Editing a minibinder against a Segatella HEPN domain protein

The target is a HEPN domain-containing protein from Segatella, and the sequence shown may be a single domain of it.

Target sequence: MKNGYVETAANRLYYAAYYAVSALLISYKYEASTHNGVIQMFGKVFLRNNIIDKKYGKTFNQLFSLRLTGDYEDRHILDMETEVLPLVEPAKELIDLVSEMAKKQLKELTL

Starting binder sequence: SSEIEEILKELEEFEKDIEKALDDIKEAFSELRKLIKELEKRYSEEMSEEEYVEEVADALQMMELLQEIRRILKELLEEFREIKEELERRR

Computed backbone of the complex, before any changes:
């Protein structure tokens, strides 16, 4: 019962980051239609070129891993205090950075 | 331009998804409030004070976590709406 709410929290936190990163990619006219594709394109365009600090890539990967809650044999029960709560502030920092970058990029779109 | 229209379409889909996520959180709040009321009934009948305090504290912590995530999603939703309004002025 309580485990379902922790998984919901982790899932929604990941999706907030996912939509923010997706908006950044769209603002630079990149397309990625899968969760893994978004992660790979974010790394290729922004992390590899040092446009965004690699720590934000780590945050995004950690959030993605939380979204993959059970495994094929045993369910991993997410712990709120050790696995989800510590990611809330890093996720907010990531989201704020990339959404602001997307907003700036779209303001310079003149077509 | 077709580029602006495509971006607007994607942002609209993101907004819809975020609104659905916010609805899910609202439902989780309602269920957690019901859980706390159920714990009060069990405490008077079948639960030790230590068990009751711990379970209520856990539920309240979960509500606090969900509230933080709700706030993040609401802020992101507002950013997307601002971007859409800017792009609509440029169409």
């Amino acid at each position: 019962m309580k485990n379902g709410y922790v998984e919901t929290a982790a899932n929604r936190l990941y999706y907030a980051a996912y939509y923010a990163v997706s908006a950044l990619l769209i603002s630079y006219k990149y397309e990625a239609s899968t969760h893994n594709g978004v992660i790979q394109m974010f790394g290729k365009v922004f992390l590899r070129n040092n446009i965004i600090d690699k720590k934000y890539g780590k945050t995004f990967n950690q959030l993605f891993s939380l979204r993959l809650t059970g495994d094929y044999e045993d369910r991993h029960i997410l712990d709120m205090e050790t696995e989800v709560l510590p990611l809330v502030e890093p996720a907010k920092e990531l989201i704020d950075l990339v959404s602001e970058m997307a907003k700036k990029q779209l303001k310079e779109l003149t077509l | 331009s077709s580029e602006i229209e495509e971006i607007l379409k994607e942002l609209e889909e993101f907004e819809k998804d975020i609104e659905k996520a916010l609805d899910d959180i609202k439902e989780a709040f309602s269920e957690l409030r019901k859980l706390i009321k159920e714990l009060e009934k069990r405490y008077s009948e079948e639960m030790s004070e230590e068990e009751y305090v711990e379970e209520v504290a856990d539920a309240l912590q979960m509500m606090e976590l969900l509230q933080e995530i709700r706030r993040i999603l609401k802020e992101l939703l507002e950013e997307f709406r601002e971007i859409k309004e800017e792009l609509e002025r440029r169409r």

All structures and binding effects here are predictions drawn from modelled interfaces, not measurements.

Round 1 makes the edit I7Y, and the result is predicted to bind worse than the starting design. I7, in the binder's first helix, rests against target I26 and L106. Tyrosine keeps both neighbors and also reaches target L109, so lost contacts do not explain the result; its bulky, hydroxyl-tipped ring may suit this nonpolar patch less well. The starting design remains the current lead.

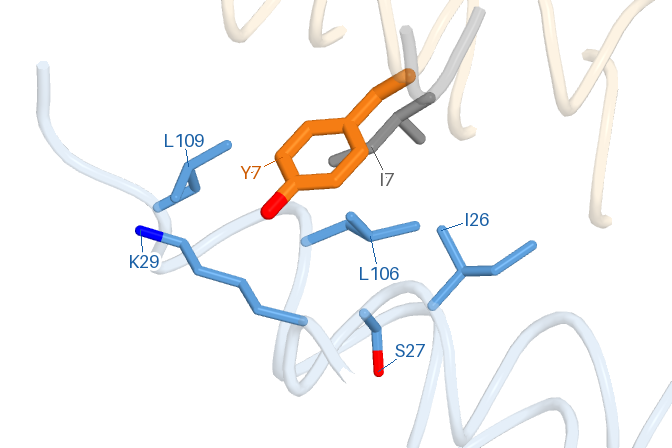
I7Y near target I26, L106 and L109, with the old side chain in gray, the new one in orange and target residues in blue. In every panel, a dashed line is a polar contact in that particular model; the text counts only contacts that most of the models share.

Round 2 tries I69Y, which comes out far behind in the prediction and is dropped. In the second helix, I69 sits against target A9, R12 and L13. The tyrosine variant yields no reliable bound structure, so its contacts are unknown. One plausible reading is that the ring is too large for the space.

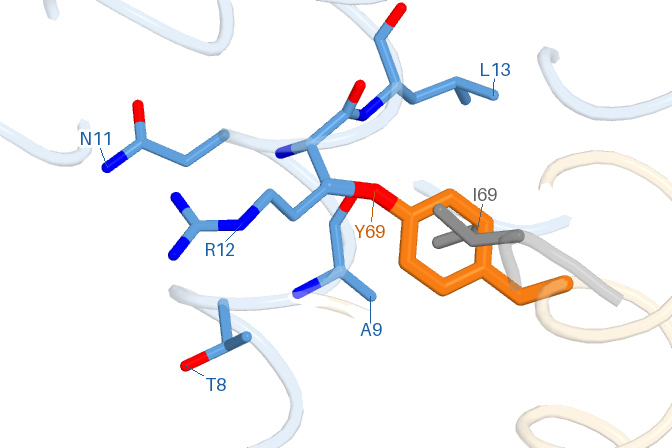
I69Y near target A9, R12 and L13.

In round 3, E79L is predicted to bind worse. Binder E79, in the second helix, forms a salt bridge with target K103. Leucine lies against target S99 and K103 but can neither pair with a charge nor make a side-chain hydrogen bond, probably a poor match for such polar surroundings. The edit is discarded.

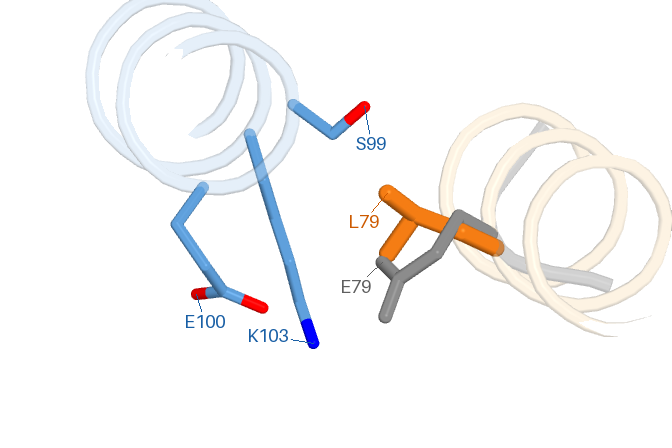
E79L near target S99, E100 and K103.

Round 4 brings M62L, and this design comes out ahead in the prediction. M62, in the second helix, touches target Y5, V6 and M80. Leucine retains these and adds target K2, which binder L35 now meets as well. A branched, less flexible side chain may settle more readily here while preserving the nonpolar contact. This design becomes the current lead.

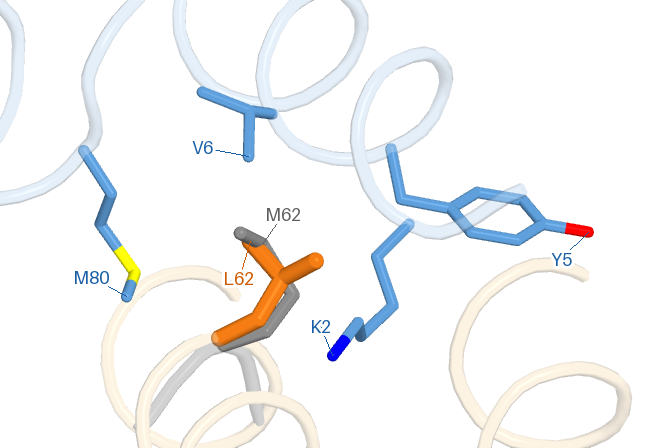
M62L near target K2, Y5, V6 and M80.

Round 5 combines A28G+L62V, with predicted binding about the same as the current lead's. Removing the methyl group of A28, in the first helix, leaves little contact with target Y5. The shorter valine at 62 holds on to target Y5, V6 and M80 but loses K2. These contacts seem dispensable in this pairing, although the separate effects are unknown. Neither edit is kept.

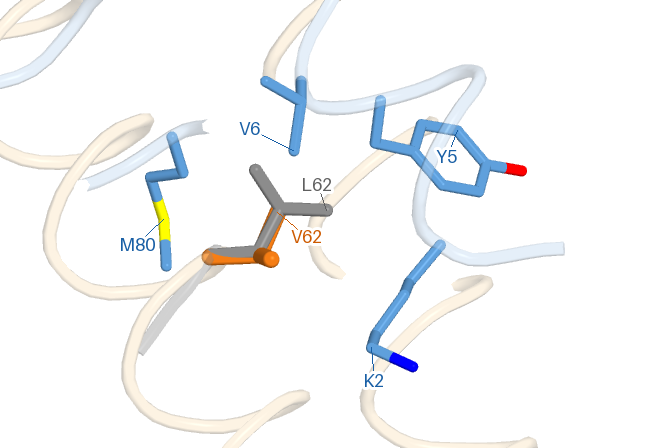
L62V near target K2, Y5, V6 and M80.

With E79N in round 6, the design is predicted to bind better. In the current lead, E79 pairs with target K103 but also lies near the negatively charged target E100. Neutral asparagine hydrogen-bonds to K103 without that repulsion. Leucine removed the charge too and fared worse, which suggests that the useful combination is no negative charge together with a polar partner for the lysine. E79N joins M62L in the current lead.

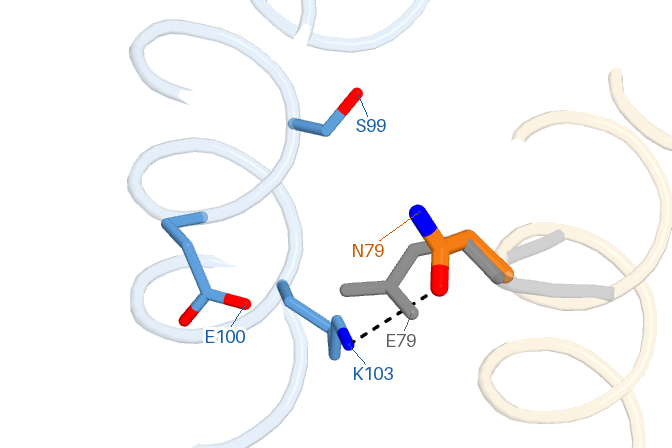
E79N near target S99, E100 and K103.

Round 7 tests E86I, which leaves the prediction essentially level. E86, late in the second helix, only grazes target K107, whereas isoleucine lies against target K103, L106 and K107. Elsewhere, binder A21 gains target R12 and binder N79 gains a hydrogen bond to target S99, but binder I7 and F14 lose target L106 and A23, respectively. Gains and losses may cancel, and E86 stays.

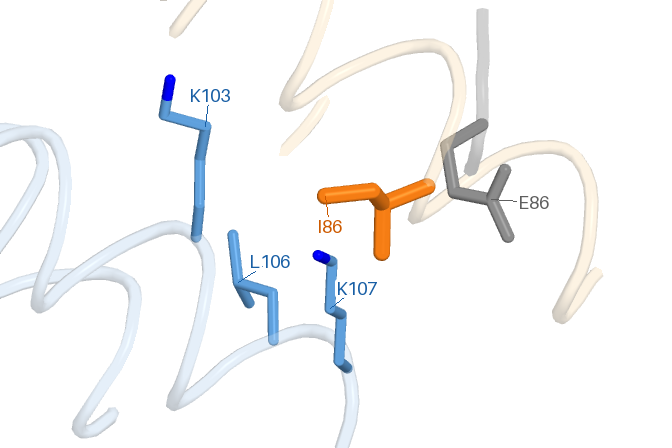
E86I near target K103, L106 and K107.

In round 8, E3N+A28G is predicted to bind far worse. E3, at the start of the first helix, lies against target K29 and forms a salt bridge with it; asparagine lacks the charge and hardly reaches the lysine. G28 again largely gives up target Y5. Since A28G was tolerated in round 5, the lost salt bridge is the likelier cause, but the pair does not isolate it. Both edits are set aside.

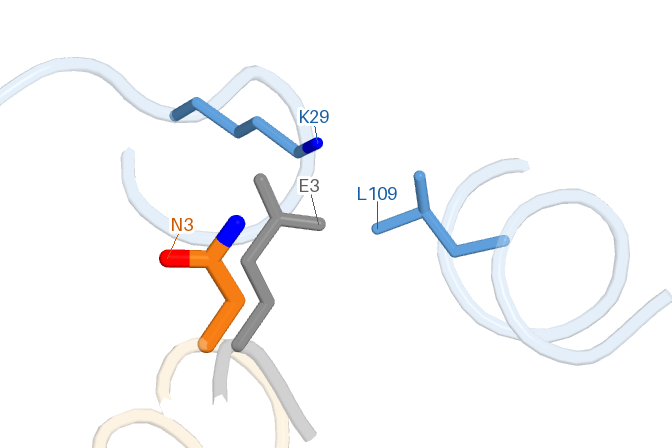
E3N near target K29 and L109.

Round 9 introduces I72V, which comes out behind in the prediction. I72, in the second helix, leans on target K92, whose long hydrocarbon stem offers a nonpolar surface. Valine has the same partner, so the contacts give no clear explanation; with one carbon fewer, it may simply fill the space less well. The current lead keeps I72.

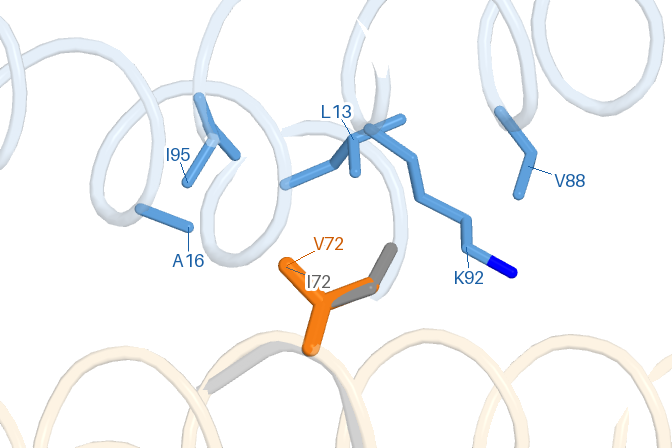
I72V near target L13, V88, K92 and I95.

For E3D in round 10, predicted binding is about unchanged. Aspartate is shorter than glutamate but preserves both the close contact and the salt bridge with target K29. Read beside round 8, this suggests that charge matters more than length at position 3. The edit is not adopted.

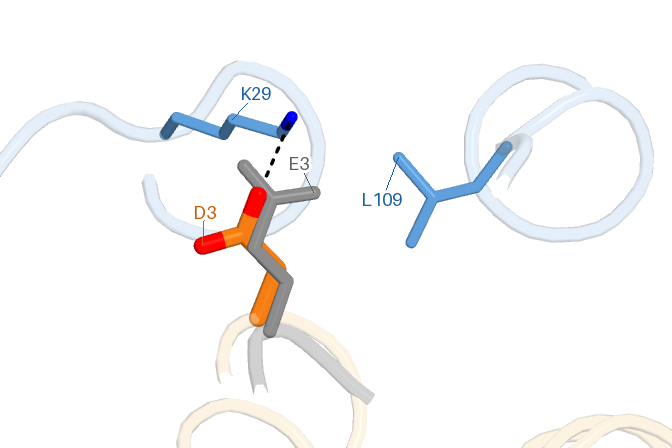
E3D near target K29 and L109.

Round 11 pairs I72Y+L73I, and the design falls far behind in the prediction. Y72 adds target L13 and V88 to the existing K92 contact, while neighboring I73 adds target R12 to A16. Binder N79 also settles against target K103, but binder L62 loses target K2 and binder L65 loses target V84. The larger ring or the altered branching may shift the helix, though neither edit can be blamed alone. Both are dropped.

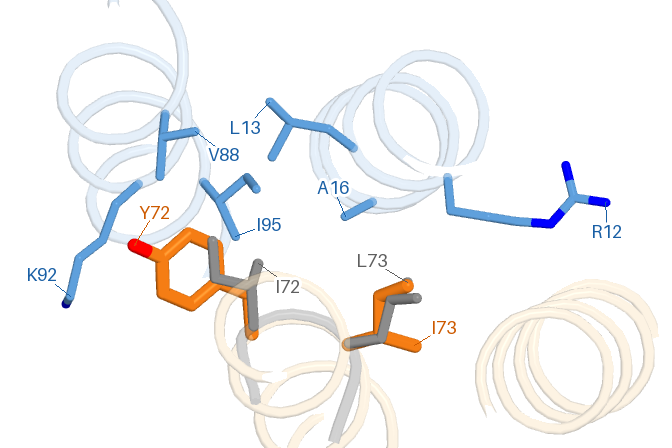
I72Y+L73I near target R12, L13, A16, V88 and K92.

E31D, in round 12, is predicted to bind about as well as the current lead. E31, in the first helix, lies against target Y5; aspartate stays there and adds a hydrogen bond. That bond may do little more than replace one to water. E31 is retained.

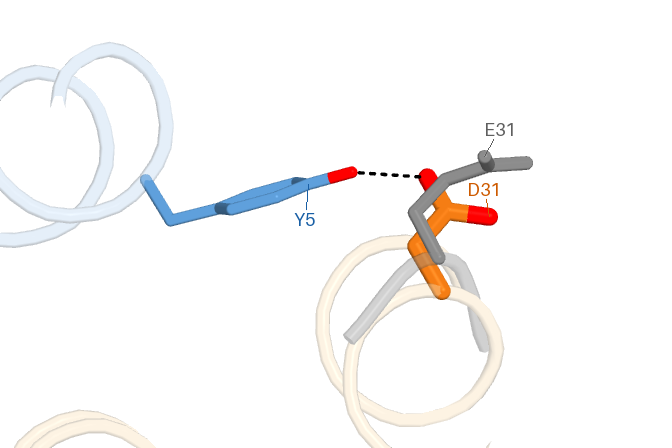
E31D beside target Y5.

Round 13 makes F80L, which is predicted to bind far worse. The ring of F80, in the second helix, rests on target Y19 and A23. Leucine loses Y19 and scarcely reaches A23, and binder I7 also loses target L106. Both residues are hydrophobic, so the ring's size and flat shape probably make the difference. F80 stays.

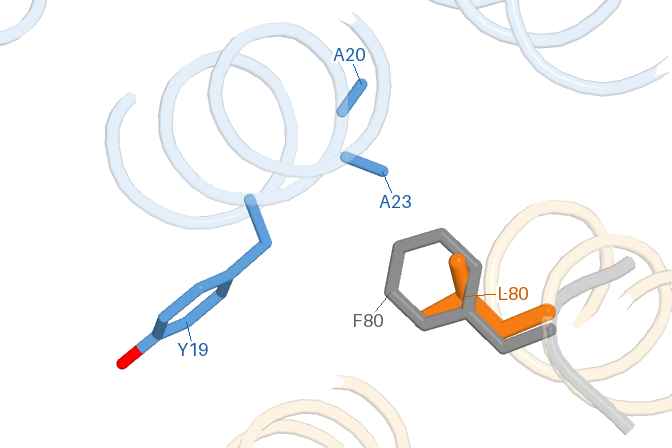
F80L near target Y19, A20 and A23.

In round 14, A28G+L35N comes out behind in the prediction. L35, in the first helix, lies against target K2. Asparagine gives that up and, like G28, only brushes target Y5, while binder D58 and L62 lose K2 as well. Weaker packing around the start of the target's chain is a possible cause, with each edit's share unresolved. Neither is carried forward.

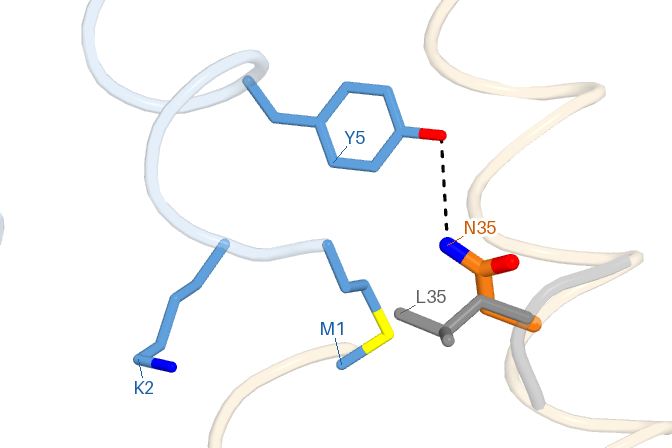
L35N near target M1, K2 and Y5.

Round 15 tries E68L, and predicted binding holds roughly steady. E68, in the second helix, makes only glancing contact with target V88, whereas leucine settles against it. The nonpolar pairing is chemically sensible but may be too peripheral to matter. The current lead is unchanged.

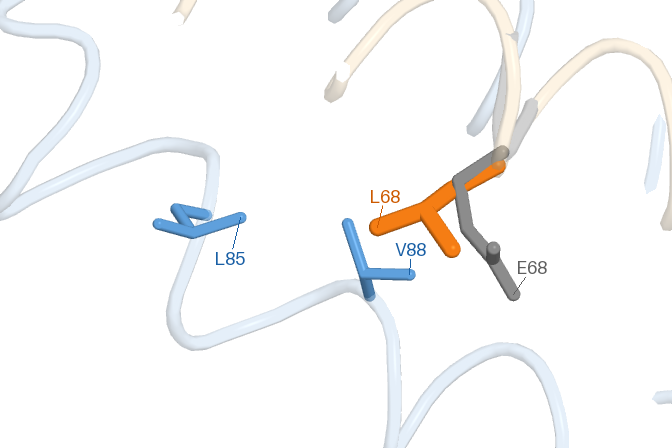
E68L near target L85 and V88.

Round 16 combines D17G+I83M, and the design is predicted to bind better. In the first helix, glycine gives up D17's hydrogen bond and most of its contact with target Y19. In the second, the longer, flexible methionine keeps I83's partners, target K103 and L106, and extends to A23, S99 and A102. Binder A21, N79 and L87 also gain contact with target R12, K103 and L106, respectively. Fuller packing around M83 could account for the gain, but neither edit is tested alone. Both enter the current lead.

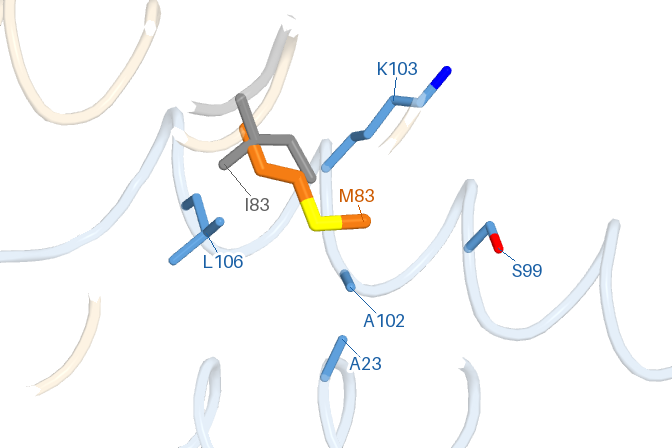
I83M near target A23, S99, A102, K103 and L106.

In round 17, A21S comes out about even in the prediction. A21, in the first helix, touches target R12. Serine keeps the contact and adds a hydrogen bond, but binder D24 no longer nestles against that arginine, which may offset it. A21 is retained.

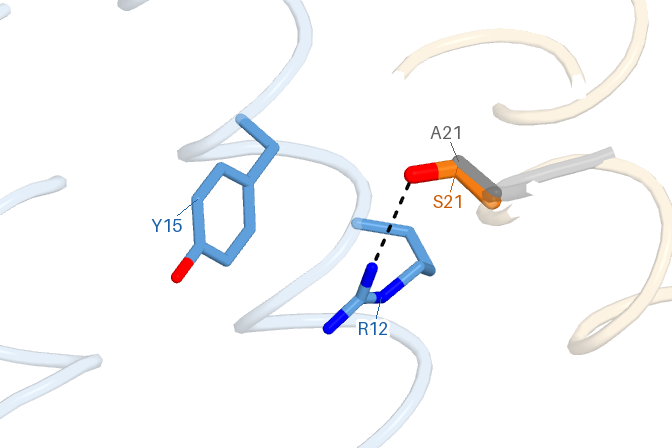
A21S near target R12 and Y15.

The best design overall carries D17G+M62L+E79N+I83M. It is predicted to bind far better than the starting design, and its modelled interface is confident.

Final binder sequence: SSEIEEILKELEEFEKGIEKALDDIKEAFSELRKLIKELEKRYSEEMSEEEYVEEVADALQLMELLQEIRRILKELLENFREMKEELERRR

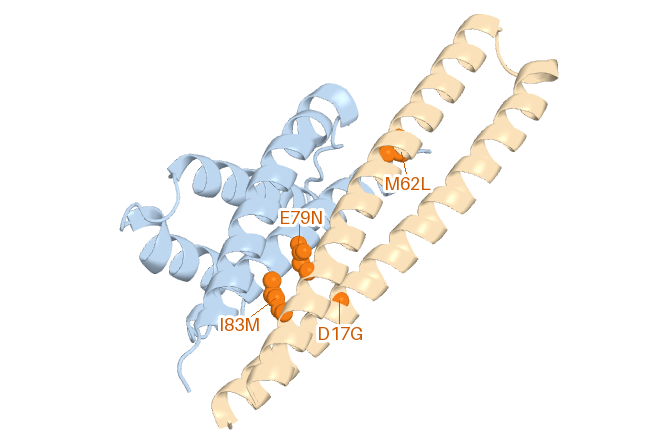
The final complex, with the target in pale blue, the binder in pale orange and side chains that differ from the start as orange spheres.

Against this target, the predictions favor two helices presenting nonpolar side chains of well-matched size. On the binder, that means an aromatic F80 against target Y19 and A23, and isoleucines at 7, 69 and 72 against target I26 and L106, the A9 to L13 stretch, and K92, respectively. Leucine is preferred to methionine at 62, by target Y5, V6 and M80. Methionine at 83, reaching target A23, A102 and L106, is favored in combination with G17. Binder F14, L65 and L76 also carry the modelled interface, though no edit probes them.

At the polar positions, the predictions favor an acidic residue at binder position 3 for target K29, and a neutral hydrogen-bonding residue at 79 between target E100 and K103. They disfavor tyrosine at 7 or 69, shrinking 72 or 80, leucine at 79, and the pairs I72Y+L73I, E3N+A28G and A28G+L35N. Added hydrogen bonds at 21 and 31, or added nonpolar contact at 68 and 86, bring no clear predicted gain.